Q: The target is an ABC transporter domain-containing protein, or possibly one domain of it: MLDASGLRYGVAGQPAVLDDVSLTLDAGEWLGLDGVSGAGKSTLGHLLAGHLTPQAGTVTVDGAPLPRRGLRPVQWLPQSPELAVNPRWRVKQILEEAWTPPDALRDAFGIEPAWMNRFPQALSGGELQRVCVLRALAPGVRYLVADEISSMLDPLTQLALWQGLRRVADERQLGVLVISHDAALLNRLCSRRLTLSDGRLRPPKRYGAPPATAPGQSPASR

The starting minibinder is: MTPLEKLKEAFEFFGSYEAFEEFARKNGFSEDDLEGLKYLELPDEEEIEKFYQKFLKLKKENQ

The two are predicted to dock like this:
Amino acid sequence: MLDASGLRYGVAGQPAVLDDVSLTLDAGEWLGLDGVSGAGKSTLGHLLAGHLTPQAGTVTVDGAPLPRRGLRPVQWLPQSPELAVNPRWRVKQILEEAWTPPDALRDAFGIEPAWMNRFPQALSGGELQRVCVLRALAPGVRYLVADEISSMLDPLTQLALWQGLRRVADERQLGVLVISHDAALLNRLCSRRLTLSDGRLRPPKRYGAPPATAPGQSPASR
Amino acid sequence: MTPLEKLKEAFEFFGSYEAFEEFARKNGFSEDDLEGLKYLELPDEEEIEKFYQKFLKLKKENQ
Repeated sequence: MLDASGLRYGVAGQPAVLDDVSLTLDAGEWLGLDGVSGAGKSTLGHLLAGHLTPQAGTVTVDGAPLPRRGLRPVQWLPQSPELAVNPRWRVKQILEEAWTPPDALRDAFGIEPAWMNRFPQALSGGELQRVCVLRALAPGVRYLVADEISSMLDPLTQLALWQGLRRVADERQLGVLVISHDAALLNRLCSRRLTLSDGRLRPPKRYGAPPATAPGQSPASR
Repeated sequence: MTPLEKLKEAFEFFGSYEAFEEFARKNGFSEDDLEGLKYLELPDEEEIEKFYQKFLKLKKENQ
């Protein structure tokens, strides 16, 4: 279980960006997080991934603190993949930064062999996003923070991305936090949802039945 | 082939989502079907199959 308890983060002399934020994310669970722009959603994602240190509270995975070195069990997937890569690296170097993804996963995410010698600026945003997602799926990763990762994608590319990610998450029992302003997207992907407002989480809202379609299933096979 | 794989093949053939969407609109997808795709909702499999057969006919004519 990913457990965030009593998180606080901010700048001295100003209102806290996060003030007493607690959440849990189970293995295999898909949790939605919404809220207005600037509500601290990305800050919370960075705290969970260990990119930021909370000023109060803790983040643990199965009761253990986040490691300071080596592979992080919580990976953050960037909204803007072009800002998350070294632009002077070839795609092969970016993709293989943490591990060498097997051909089956490259095929599942539509990673073309022809991309390997290109620089990131020669890929579309959707192509580079799929590279960044697969880079983050090294063995030993247990939780993902997907921070607006499909907001710039066409519907079919978005569906293929989430379907591929769902398949890997189901196989490995990954927990996924989906950060989005799009309630319909969260309703499709996630079993429950939290709202971040004024640096605090609000009680979960209920939206009726579970998501109608998992990305790995057709509507007819529900 | 899965229903999504059929749609992806057509999308790749057209090269853009706009061109795919225009073809789909003319060949049996309602505006509700196209809106549903934005939210990970596929049209009925029967509708996708009818669409796919029309796409295969177009693809053959362009060879």

All structures and binding changes here are computed predictions, not observations.

The first round swaps binder Leu40 for valine. L40V: keep or toss, binding-wise?

A: Toss; predicted binding worsens. Binder Leu40 sits in a loop and nestles among target Gln158, Leu159, Trp162, Leu185 and Leu189. With valine, no reliable bound pose emerges. Being shorter, it probably cannot fill this largely hydrophobic pocket. The starting design remains the incumbent, our best so far.

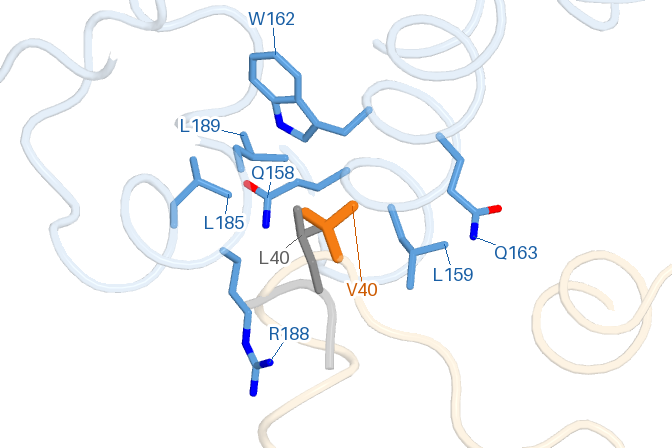
L40V is shown near target Leu159, Trp162 and Leu185, with the old side chain gray, the new one orange and target residues blue. These views use one predicted model apiece and draw its polar contacts as dashes; the text follows the consensus of the predictions, so the two can differ.

Q: Does the Y17R variant bind the target less well than the incumbent?

A: Yes, it is predicted to bind less well. Tyr17, on the binder's second helix, lies against target Asp154, Pro155 and Leu156, while the arginine variant cannot be placed with confidence. A positive charge near aspartate apparently does not make up for losing the ring.

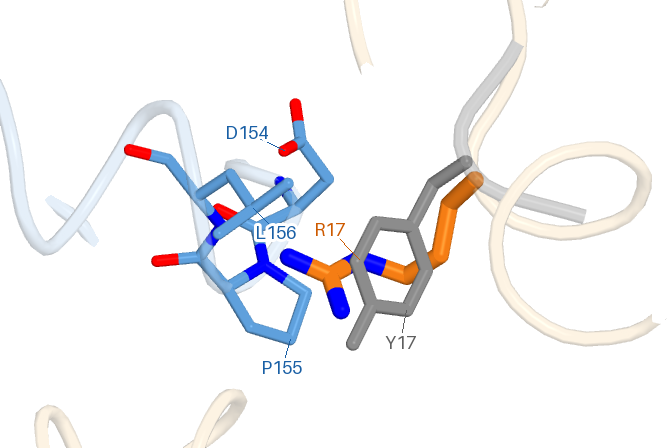
Y17R is laid onto the earlier design's pose beside target Asp154, Pro155 and Leu156.

Q: Real talk, is L40F bad news for binding?

A: Yes, modelled binding suffers. Leucine fits the pocket around target Trp162, but phenylalanine leaves the pose uncertain. Since smaller and larger hydrophobic side chains both lose, the pocket seems selective for shape.

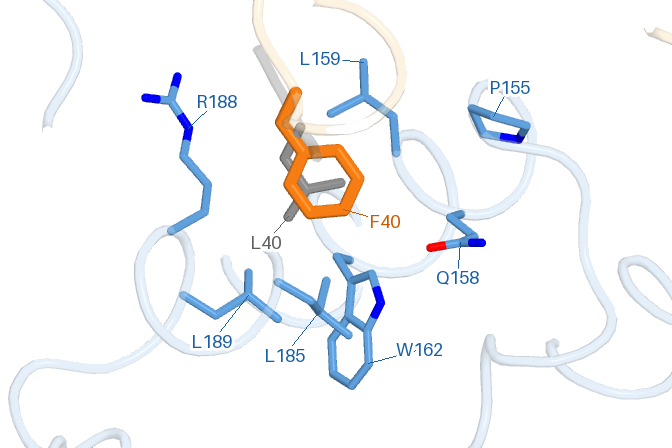
L40F is shown among target Gln158, Leu159, Trp162, Leu185 and Leu189.

Q: Following L42F, how does the binder compare with the incumbent?

A: It is expected to bind worse. Binder Leu42, in the loop, only grazes target Leu159 and Pro219, and the variant has no dependable pose. Such light contact does not explain the loss.

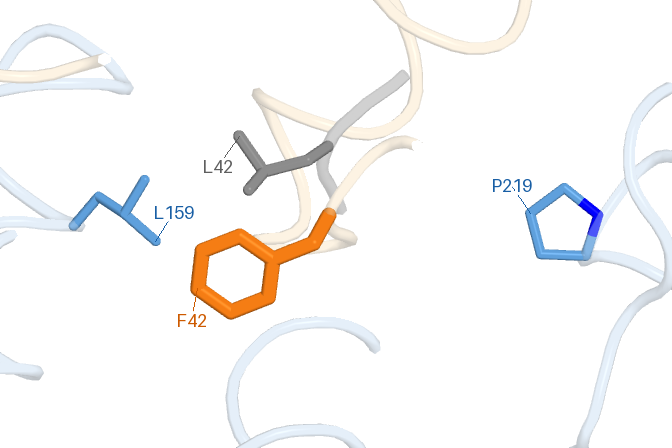
L42F is shown near target Leu159 and Pro219.

Q: Y17F with L42P: keep or toss?

A: Toss; computed binding worsens. Binder Tyr17 covers target Asp154 through Leu156 and binder Leu42 skims the surface, but the variant's placement is unclear. Phenylalanine removes a hydroxyl and proline constrains the loop backbone, so either swap could be responsible.

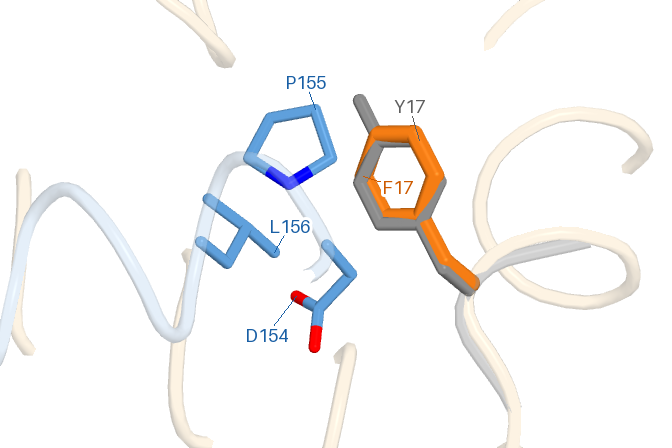
Y17F is overlaid on the earlier design's pose near target Asp154, Pro155 and Leu156.

Q: Does the K38L variant bind less well than the incumbent?

A: Yes, less well, according to the prediction. Lys38, on the binder's third helix, just brushes target Pro155, and leucine yields no convincing pose. The swap removes a charge, but the contacts offer no clear cause.

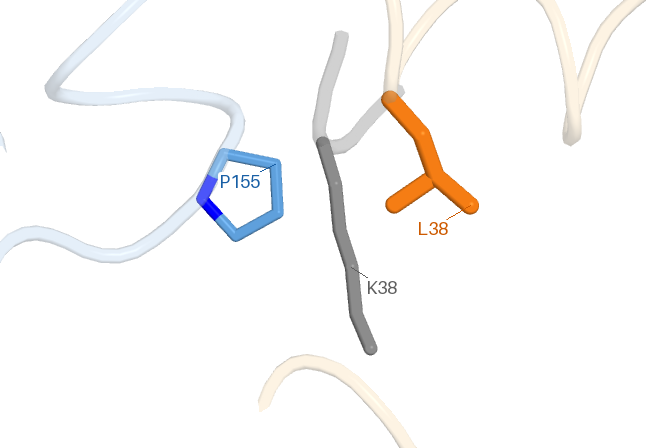
K38L is shown beside target Pro155.

Q: Is F11L together with L40I bad news for binding?

A: Yes, predicted binding suffers. Phe11, on the binder's first helix, rests on target Asp154 and Leu156, while binder Leu40 fills its pocket. With both swapped, the pose is unresolved. Isoleucine branches closer to the backbone than leucine and may fit poorly, though losing the ring at position 11 could also matter.

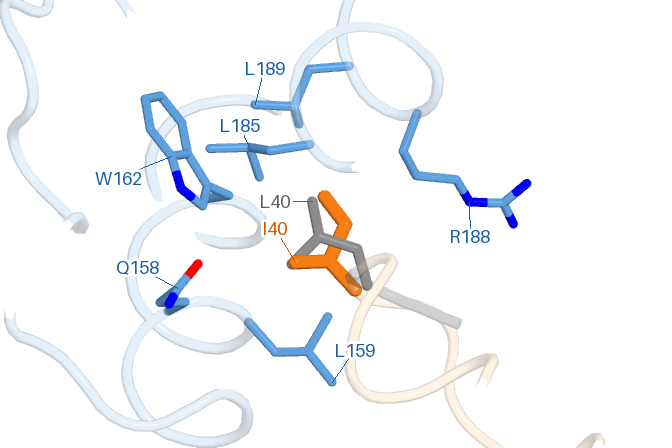
L40I is shown among target Leu159, Trp162, Leu185 and Leu189.

Q: Following K8A, how does binding compare with the incumbent's?

A: It is computed to be worse. Lys8, on the binder's first helix, leans on target Ala160, whereas the alanine variant lacks a trustworthy pose. Lysine's long hydrocarbon stem probably supplies packing that a methyl group cannot.

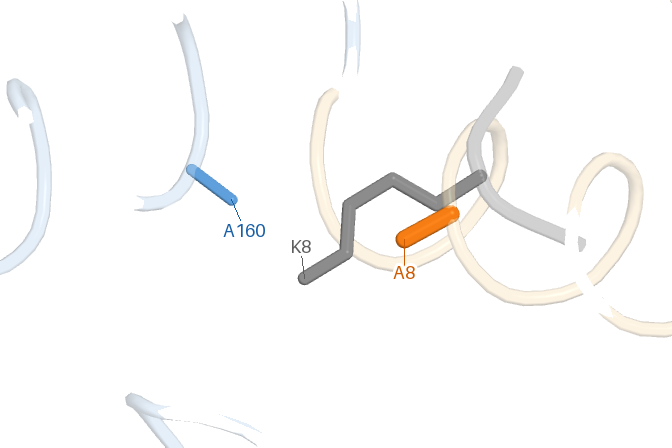
K8A is shown next to target Ala160.

Q: F11H: keep or toss, binding-wise?

A: Keep; predicted binding improves, making this the new incumbent. Binder Phe11 contacts target Asp154 and Leu156, and histidine retains only the Leu156 packing. A backbone hydrogen bond between binder Tyr39 and target Arg188 also disappears, so the contacts do not account for the gain. A smaller, polar ring may simply suit the neighborhood of an aspartate better.

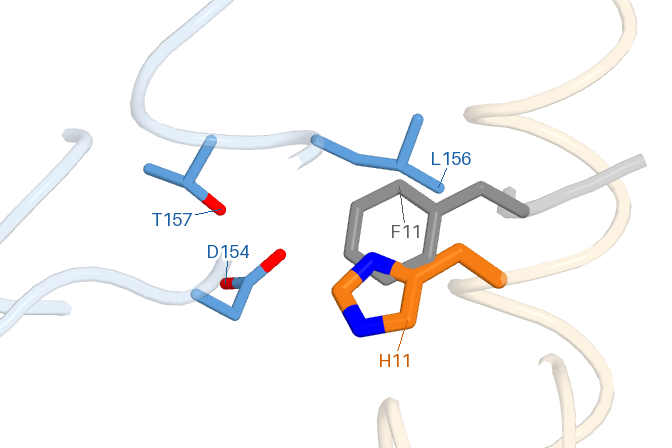
F11H is shown beside target Asp154, Leu156 and Thr157.

Q: Does adding K60A make it bind less well?

A: No, it is predicted to bind about as well. Position 60, on the binder's fourth helix, makes no lasting target contact as either lysine or alanine. The incumbent keeps Lys60.

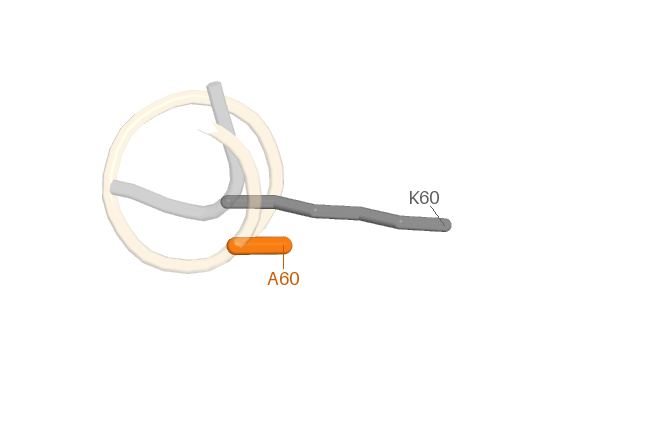
K60A is shown with no target residue close enough to draw.

Q: Is the combination of L4A, L7F, L37M and L40F bad news?

A: Yes, modelled binding suffers badly. In the incumbent, binder Leu4 meets target Leu159 and Ala160, and binder Leu7 and Leu37 press against target Leu156. Binder Leu40 occupies its pocket, now also touching target Arg188 and Pro215 and sharing a backbone hydrogen bond with target Gly216. The variant has no credible pose. L40F already loses by itself on the starting design, but this round cannot divide the blame among four altered leucines.

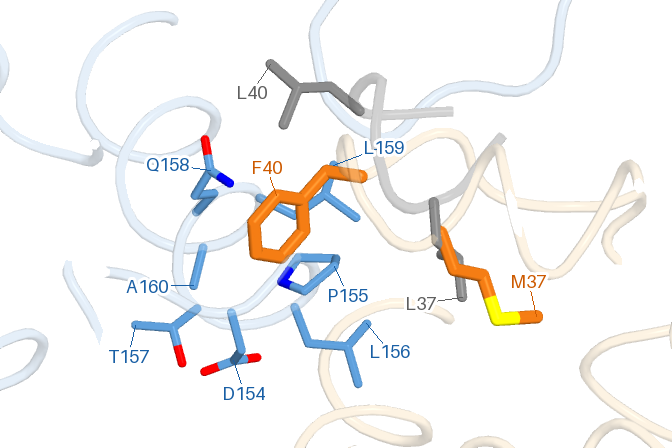
L40F and L37M are laid onto the earlier design's pose along target Asp154 through Ala160.

Q: Following K8M and E12K, how does the binder compare with the incumbent?

A: It is predicted to bind better, and both swaps join His11 in the new incumbent. Both lie on the binder's first helix. Going into this round, Lys8 touches target Leu156 and hydrogen-bonds to target Thr157. Methionine gives up that bond and lies across target Leu156 and Ala160, consistent with a preference for a long side chain that can pack.

Binder Glu12 has no persistent contact, whereas Lys12 forms a salt bridge with target Glu112. Elsewhere, binder His11 gains a hydrogen bond to target Asp154, and binder Leu4 and Lys38 gain packing against target Gln163 and Pro155, respectively. Both swaps look chemically suitable, but neither can be credited alone.

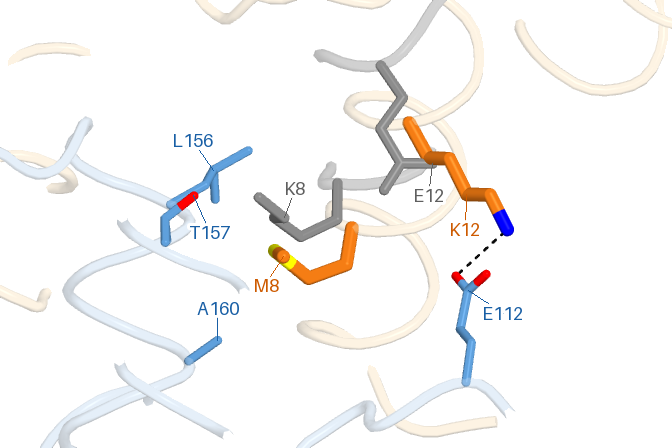
K8M and E12K are shown with target Glu112, Leu156, Thr157 and Ala160.

Q: Y39S with E47I: keep or toss?

A: Either. Expected binding is about the same, so the incumbent stands. Tyr39, on the binder's third helix, rests on target Ala184, while serine only skims target Arg188. Binder position 47, on the fourth helix, has no steady partner on the target either way. Binder Leu40 also loses contact with target Pro215, suggesting that this and the Ala184 packing are dispensable.

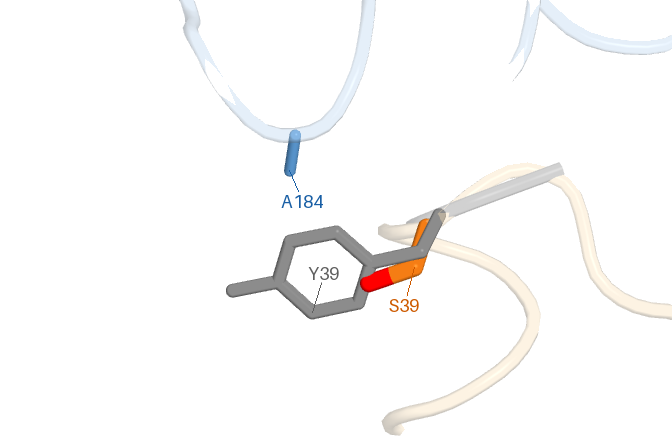
Y39S is shown near target Ala184.

Q: Does the D44E variant bind less well than the incumbent?

A: No, about as well in the prediction, and the swap is not retained. In this binder loop position, both acidic side chains merely graze target Ser218, despite glutamate's extra reach.

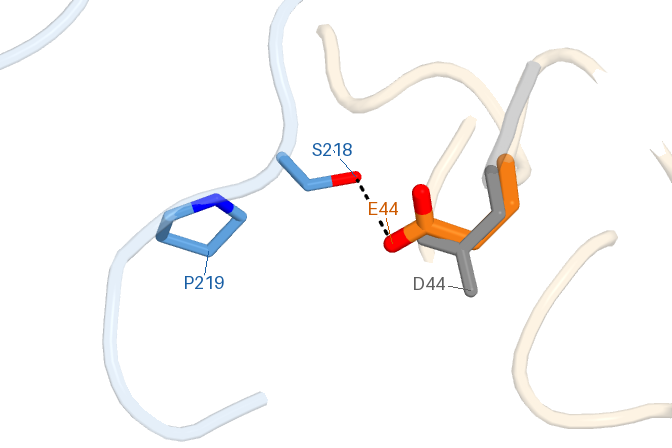
D44E is shown near target Ser218 and Pro219.

Q: Real talk, are E21K, L34F, D44E and E47I together bad news?

A: No, good news: computed binding rises, and all four enter the incumbent. Where binder Asp44 grazes target Ser218, Glu44 now settles against target Ala220. Binder Glu41 also recovers the packing and salt bridge with target Arg188 that it has in the starting design.

Binder positions 21, 34 and 47, on the second, third and fourth helices, make no sustained target contact before or after. They might influence how the loop sits, but that is inference. D44E alone is neutral, and no single swap can claim the gain.

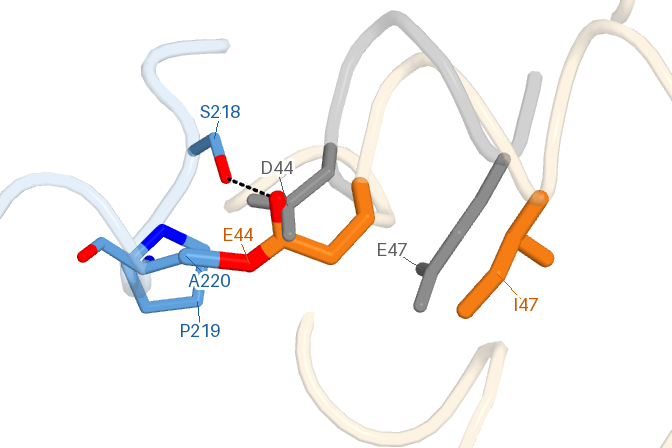
D44E and E47I are shown with target Ser218, Pro219 and Ala220.

Q: Following F20I, L40V, E41F and E44K, how does the binder compare with the incumbent?

A: It is predicted to bind far worse. Phe20, on the binder's second helix, contacts target Leu156. In the binder's loop, Leu40 fills the pocket, Glu41 pairs with target Arg188 and touches Pro219, and Glu44 meets target Ala220. The variant cannot be reliably positioned. Shrinking two hydrophobic side chains, removing a salt bridge partner and reversing a charge could each contribute, though only L40V has also lost on its own.

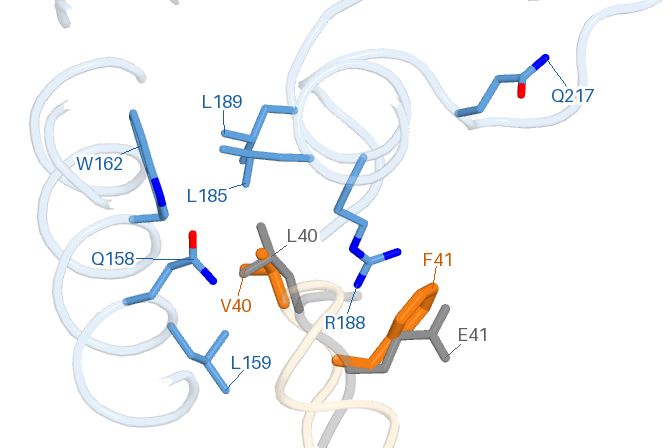
L40V and E41F are shown near target Trp162, Leu185, Arg188 and Gln217.

Q: Which design comes out best overall?

A: The one carrying K8M, F11H, E12K, E21K, L34F, D44E and E47I. It is predicted to bind far better than the start, with a confidently modelled interface. Its sequence is: MTPLEKLMEAHKFFGSYEAFKEFARKNGFSEDDFEGLKYLELPEEEIIEKFYQKFLKLKKENQ

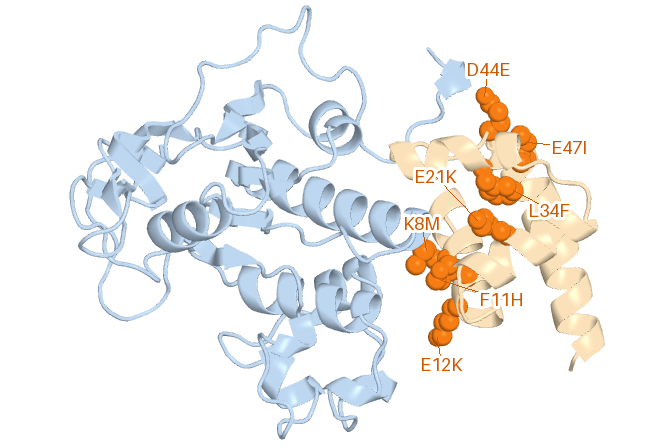
The whole final complex is shown with the target pale blue, the binder pale orange and side chains that differ from the start as orange spheres.

Q: What does this target want from a binder?

A: The predictions favor two hydrophobic anchors. One is binder Leu40, in the pocket lined by target Gln158, Leu159, Trp162, Leu185, Arg188 and Leu189, with its backbone hydrogen-bonded to target Gly216. The other is a cradle for target Leu156, built from binder Leu7, Met8, His11, Tyr17, Phe20 and Leu37. Binder Leu4 and Leu42 extend the packing over target Leu159.

Around these, the favored design offers complementary polar groups: binder His11 for target Asp154, binder Lys12 for target Glu112, and binder Glu41 for target Arg188. Of those three, only the histidine's benefit is isolated by a single swap.

On the binder, the predictions argue against resizing Leu40, trimming position 8 to alanine, replacing Tyr17 with arginine or changing several packing residues at once. They also favor leaving Lys38 and Leu42 in place, since even a light contact does not mean a position is free to change.